The target is the KilA-N domain of the uncharacterized Fowlpox virus protein FPV248.

Target sequence: NFCKLSYEDIEIIMMKENEYINATRLCSSRGRDILDWMSKESSVELINELDRINRSCNDYYDYRGIVLNVVSDSETSELYVHRDLILHISHWISPLFSLKVVKFINSY

Starting minibinder sequence: SEMRRIVAEALAVIDSLKDPEARIVRFLRRFLLEIRALPRDNREDYNKAFFFLLILKRERKKEKQ

Folding the sequences together gives this model.
């Protein structure tokens, strides 16, 4: 149900059915904690607005929210997020990292 | 319901904080109360409440550090 996408030194783990991205791993691979980003008021506002948009459009077959808690076989839970958040999270990590992510998206 | 249990747990975490007046905490409380007022459970609001619970648990952890 998951795939890994690699570009240079970047690895992105994606859920196949909804294209949600493993934000826990994205952040931890760069020495950051996804919950630090999520605790920002501006991030919560963004998530709520995206949720409002997605509920009205219903573009996904089985919409379950913007942030999903997924438990692995090792009982470790990880946060998967709507793909539209990836550039915001990447920029928060660093502007240079976000440029790499943009190049990755454009080369795919 | 599971959604209502998660909302109640999140509100209880807020009650346990030393600084319940922090902006992020006040912000999340408003949304949690809106979710609690909903007439029916749904997965979208369950997952949102769960996400808020994670944020609030992190805020509580920060108070200990």
């Amino acid at each position: 149900n998951f795939c890994k996408l690699s570009y240079e030194d970047i690895e992105i783990i994606m859920m196949k059915e909804n294209e949600y991205i493993n934000a826990t791993r994205l952040c931890s691979s760069r020495g950051r904690d996804i919950l630090d980003w999520m605790s920002k008021e501006s991030s919560v506002e963004l998530i709520n607005e995206l949720d409002r948009i997605n509920r009205s459009c219903n573009d996904y077959y089985d919409y379950r929210g913007i942030v999903l808690n997924v438990v692995s076989d090792s009982e470790t839970s990880e946060l998967y997020v709507h793909r539209d958040l990836i550039l915001h999270i990447s920029h928060w990590i660093s502007p240079l990292f976000s440029l790499k992510v943009v190049k990755f998206i454009n080369s795919y | 319901s599971e959604m209502r249990r998660i909302v109640a747990e999140a509100l209880a975490v807020i009650d346990s904080l030393k600084d319940p007046e922090a902006r992020i905490v006040r912000f999340l409380r408003r949304f949690l109360l809106e979710i609690r007022a909903l007439p029916r459970d749904n997965r979208e609001d369950y997952n949102k409440a769960f996400f808020f619970l994670l944020i609030l648990k992190r805020e509580r952890k920060k108070e200990k550090q």

Every structure and binding change described here is a computed prediction, not a measurement.

The first design puts lysine in place of Ile24 in the binder's second helix, and the modelled interface deteriorates sharply. The isoleucine rests against the target's Ser39 and Glu41, whereas the lysine variant cannot be placed on the target with confidence. Although a positive charge might seem a good partner for Glu41, losing the branched hydrophobic side chain probably costs more than the charge can repay. The starting sequence remains the running best.

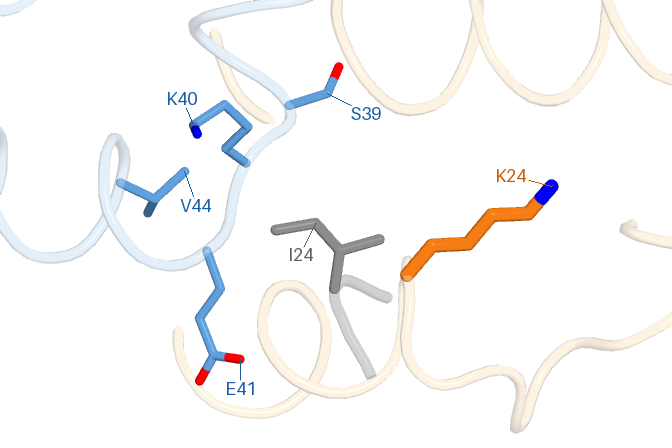
Lysine (orange) in place of binder Ile24 (gray), with target Ser39, Lys40, Glu41 and Val44 in blue. These views use one predicted model apiece and draw its polar contacts as dashes; the description keeps to bonds found in a majority of the models.

With glutamine in place of Arg43, leucine in place of Asn47 and leucine in place of Phe51, all in the binder's third helix, the next design underperforms badly in silico. In the running best, Arg43 forms a salt bridge with target Asp62, Asn47 hydrogen-bonds to the backbone of target Arg64, and Phe51 nestles against target Met38, Ile47 and Val67. The variant has no reliable bound arrangement, and the damage cannot be assigned to any one substitution.

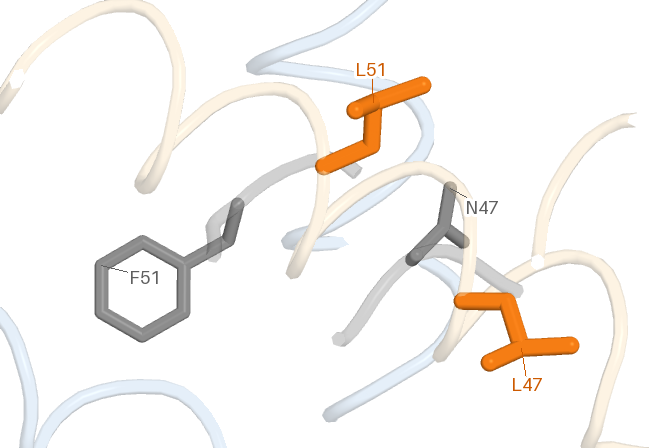
Leucines in place of binder Phe51 and Asn47, with the previous binder superimposed on the new pose.

Asparagine in place of Phe50, also in the third helix, leaves predicted binding about the same. The phenylalanine ring lies against target Asn69, which the smaller asparagine hardly reaches. Elsewhere, binder Lys62 gains a salt bridge to target Asp36, while binder Leu54 loses touch with target Leu79. The ring appears dispensable, but the substitution offers no advantage and is not kept.

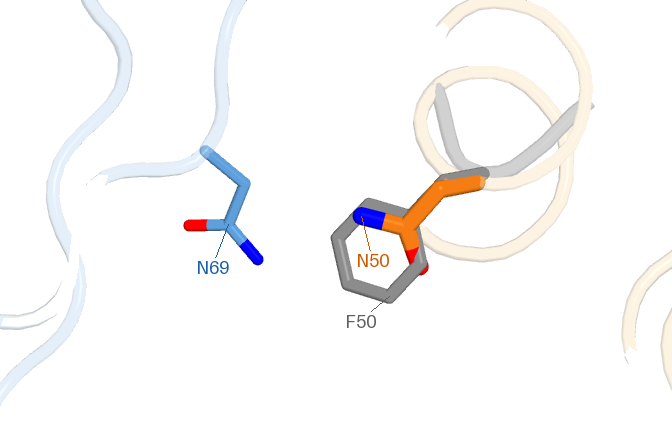
Asparagine in place of binder Phe50, beside target Asn69.

Histidine in place of the binder's Asn47 is predicted to impair binding severely. The hydrogen bond to the backbone of target Arg64 gives way to one with the backbone of target Asn69, and the ring leans on neighbouring Leu68. Binder Glu44, Lys48 and Phe51 also lose their packing against target Arg64, Asp51 and Val67, respectively. The bulkier ring may nudge the helix out of position, so a replacement hydrogen bond need not be worth as much as the original.

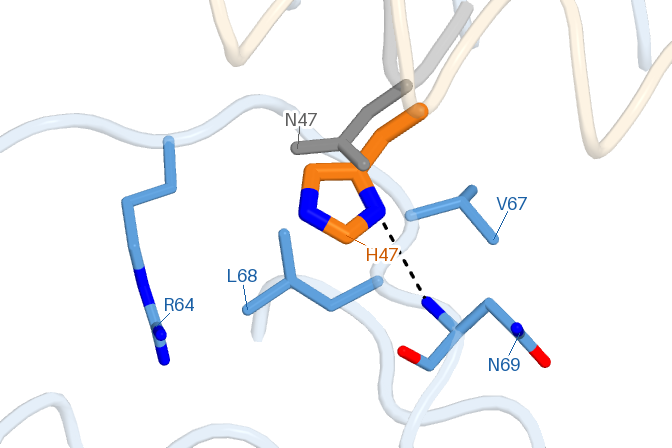
Histidine in place of binder Asn47, with target Arg64, Val67, Leu68 and Asn69.

Another design gives the binder valine in place of Leu28, tyrosine in place of Asp45 and isoleucine in place of Leu54, and its modelled interface deteriorates greatly. Beforehand, Leu28 in the second helix touches target Val44. In the third helix, Asp45 pairs with target Arg55, and Leu54 sits against target Leu35 and Leu79. Afterwards, the binder's position is too uncertain to read contacts from. The lost charge pair, the reshaped hydrophobic side chains or both could be responsible.

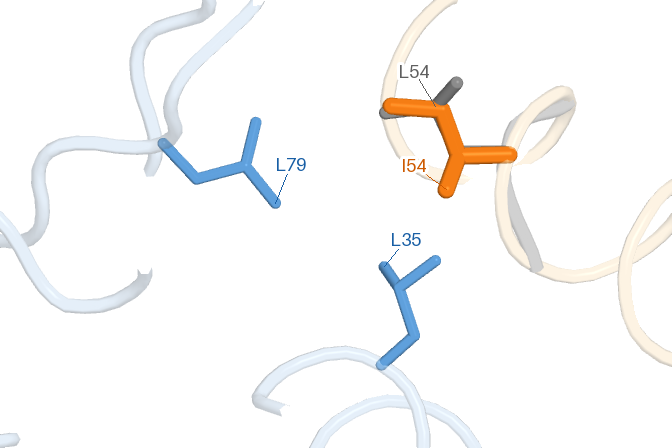
Isoleucine in place of binder Leu54, near target Leu35 and Leu79.

With asparagine in place of Phe31 in the second helix, the binder outperforms the running best in silico. Where the phenylalanine simply rests on target Asn48, the asparagine forms a hydrogen bond with it. An amide is plausibly a better partner than a large nonpolar ring for this polar residue. The gain comes even though binder Arg40 now lies near the similarly charged target Arg55. This design becomes the running best.

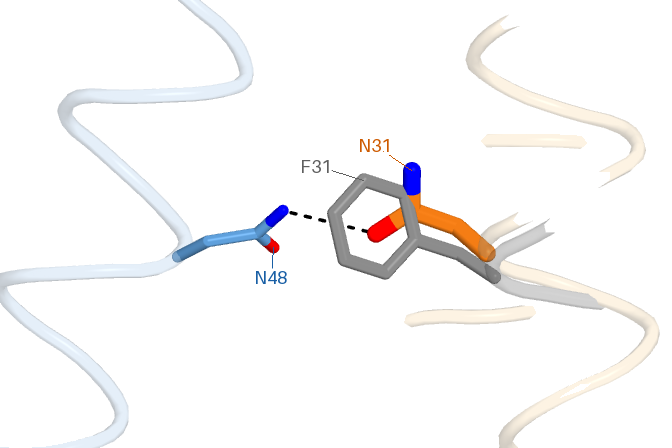
Asparagine in place of binder Phe31, beside target Asn48.

Histidine in place of Arg23, earlier in the same helix, probably underperforms in silico and is set aside. The arginine's salt bridge with target Glu41 becomes a hydrogen bond and a packing contact, and binder Phe27 parts from target Glu45. Histidine is shorter and usually uncharged, but this tentative result does not establish that the charge matters.

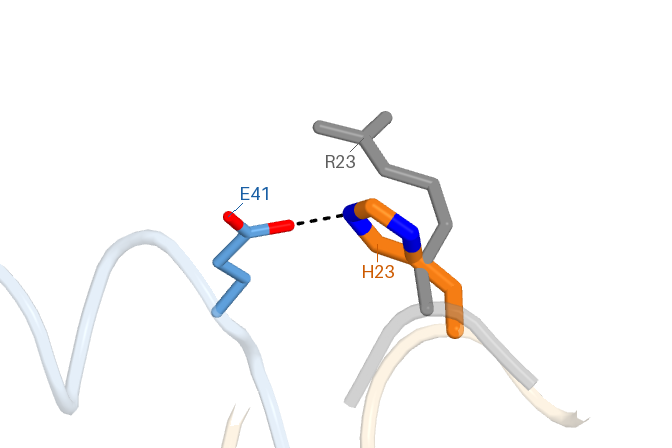
Histidine in place of binder Arg23, beside target Glu41.

Valine in place of Ile55, in the binder's third helix, is predicted to improve binding. The isoleucine contacts target Met38 and Ser39, while the valine, one carbon smaller, contacts Ser39 and Val44. Binder Phe51 now reaches target Val44 too, binder Phe27 shifts from target Glu45 to Asn48, and binder Glu44 gains a backbone hydrogen bond with target Arg55. The smaller side chain may let the helices settle more favorably, enough to offset the loss of binder Asn31's hydrogen bond and of binder Lys48's packing against target Asp51. Val55 joins Asn31 in the running best.

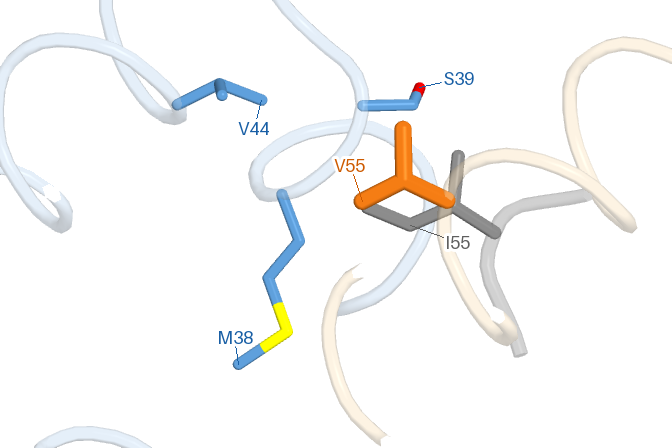
Valine in place of binder Ile55, with target Met38, Ser39 and Val44.

When the binder carries alanine in place of Ile24, the modelled interface deteriorates drastically. In the running best, the isoleucine only grazes target Ser39, Lys40, Glu41 and Val44, yet with alanine no dependable complex emerges. Such light contacts do not explain so large an effect. Taken with the lysine result, it suggests that this position needs hydrophobic bulk, perhaps partly to support the binder's own fold.

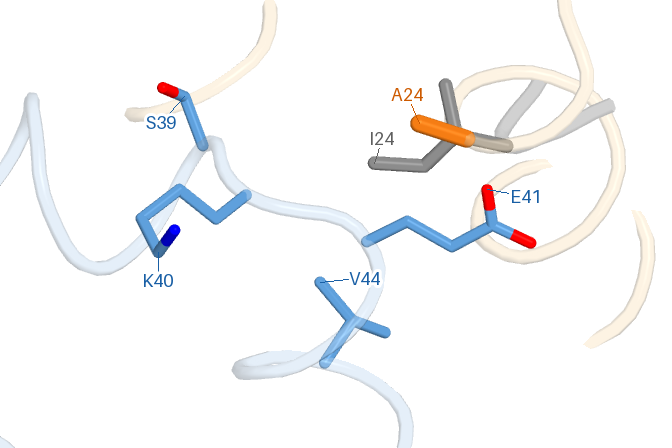
Alanine in place of binder Ile24, with target Ser39, Lys40, Glu41 and Val44.

Glutamate in place of the binder's Arg23 makes little difference to predicted binding. The salt bridge with target Glu41 disappears, leaving two negative charges close together, while target Val44 gains packing from binder Ile24 and loses it from binder Val55. Tolerance of a reversed charge suggests that this salt bridge contributes little, and that its loss is an unlikely explanation for the histidine result. The running best keeps its arginine.

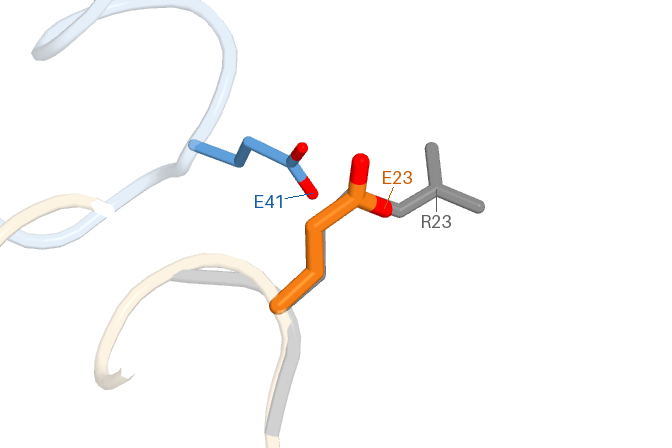
Glutamate in place of binder Arg23, beside target Glu41.

A design with valine in place of Arg43, serine in place of Phe50 and valine in place of Phe51 performs on a par with the running best in silico. Binder Val43 still touches target Arg64, shedding both the arginine's salt bridge with target Asp62 and its like-charge encounter with Arg64. Ser50 scarcely meets target Asn69, and Val51 retains only Val67 from the target's hydrophobic patch of Met38, Val44, Ile47 and Val67. New packing by binder Ile24 and Phe27 may compensate, or the substitutions may offset one another. The combination is not carried forward.

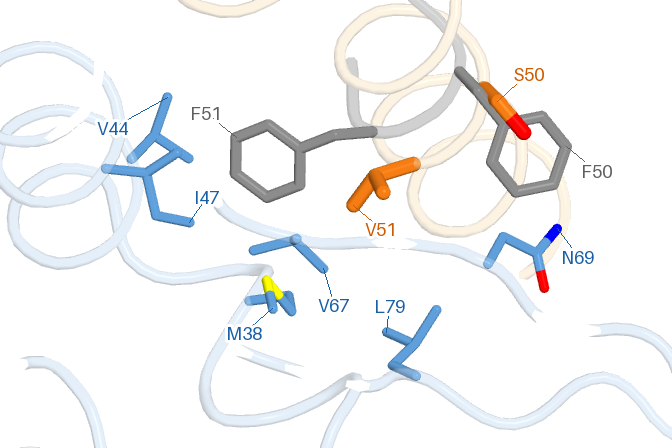
Valine in place of binder Phe51 and serine in place of Phe50, with target Met38, Val44, Ile47, Val67, Asn69 and Leu79.

With leucine in place of Phe27, serine in place of Asn42 and valine in place of Arg43 in the binder, the modelled interface improves. In the second helix, Phe27 lies against target Val44 and Asn48, whereas Leu27 lies against Glu41 and Val44. Binder Ile24 and Leu28 also close in on target Val44, although binder Phe51 lets go of it. Loop position 42 makes no consistent target contact with either side chain, and Val43 again meets target Arg64 without bringing a positive charge. Snugger hydrophobic packing and reduced repulsion are both plausible causes, but no substitution is tested alone. All three enter the running best.

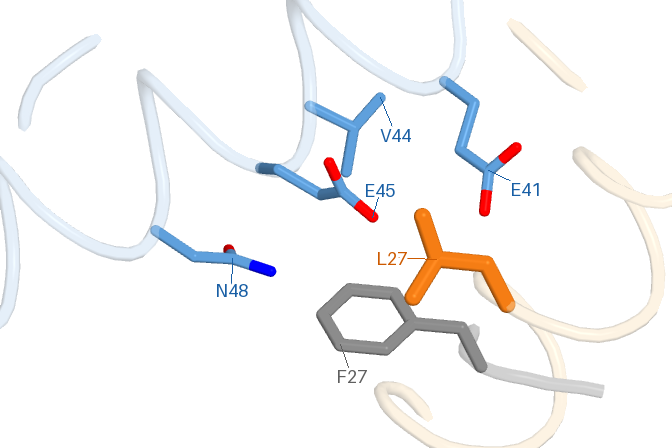
Leucine in place of binder Phe27, with target Glu41, Val44, Glu45 and Asn48.

Alanine in place of Glu44, in the binder's third helix, leaves the modelled interface about as good as before. The glutamate lies along target Arg55, Tyr63 and Arg64, and alanine still reaches the latter two. The acidic tip therefore seems to add little, and the running best is unchanged.

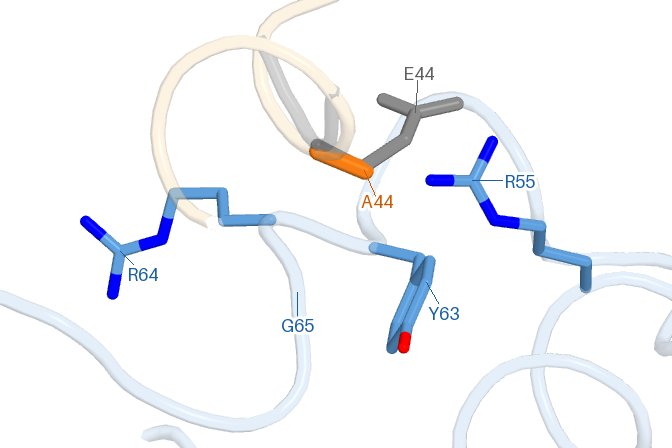
Alanine in place of binder Glu44, with target Arg55, Tyr63, Arg64 and Gly65.

Tyrosine in place of the binder's Asp45, this time alone, is predicted to impair binding greatly. The salt bridge to target Arg55 is lost, and the binder adopts a different pose in which the tyrosine merely brushes target Ile105. The aspartate may help fix the binder's orientation, or the ring may be too large for the site. This substitution could have been enough to undermine the earlier combination that contained it, so the effects of its two companions there remain unknown.

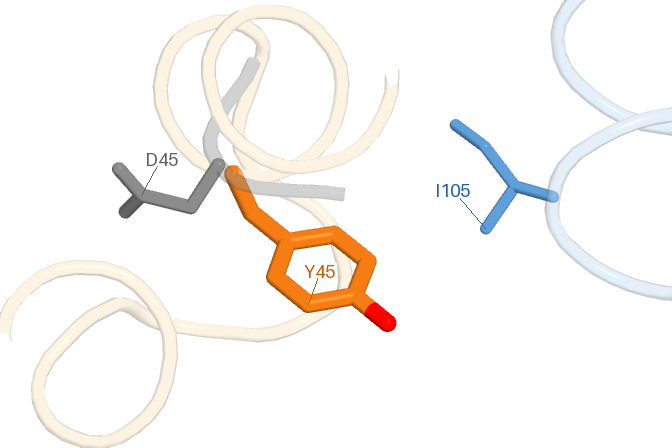
Tyrosine in place of binder Asp45, with target Ile105 and the previous binder superimposed on the new pose.

The best design overall combines Leu27, Asn31, Ser42, Val43 and Val55. It far outperforms the starting sequence in silico, and its interface is predicted with confidence.

Final sequence: SEMRRIVAEALAVIDSLKDPEARIVRLLRRNLLEIRALPRDSVEDYNKAFFFLLVLKRERKKEKQ

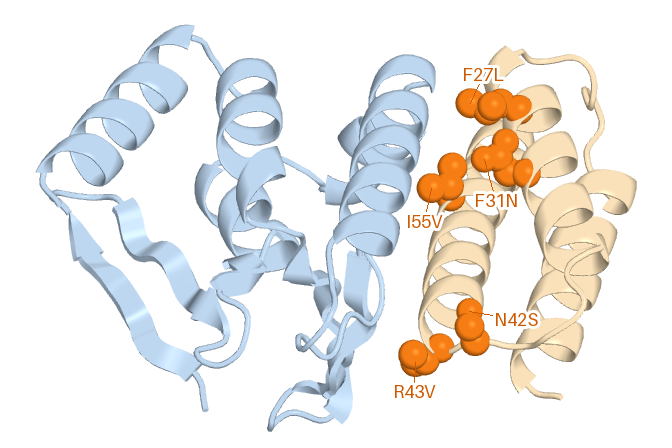
The whole final complex, with the target in pale blue, the binder in pale orange and the side chains that differ from the start as orange spheres.

For this target, the predictions favor a binder that covers the surface around target Met38, Ser39 and Val44 with medium-sized aliphatic side chains. Binder Ile24, Leu27 and Leu28 gather around Val44, and Val55 meets Met38 and Ser39. Binder Phe51 covers the adjoining hydrophobic patch, although valine is tolerated there in one combination.

They also favor short polar side chains at three binder positions: Asp45 pairs with target Arg55, Asn47 bonds to the backbone of target Arg64, and Asn31 bonds to target Asn48, a link present again in the final complex. Binder Lys48 adds a salt bridge to target Asp51, and binder Arg58 to target Asp33 and Asp36, though neither is varied. Uncharged valine is acceptable at binder position 43, and the charges of Arg23 and Glu44 and the ring of Phe50 each appear optional. The substitutions to avoid, judging by predicted binding, are lysine or alanine in place of Ile24, tyrosine in place of Asp45, histidine in place of Asn47 and, less certainly, histidine in place of Arg23.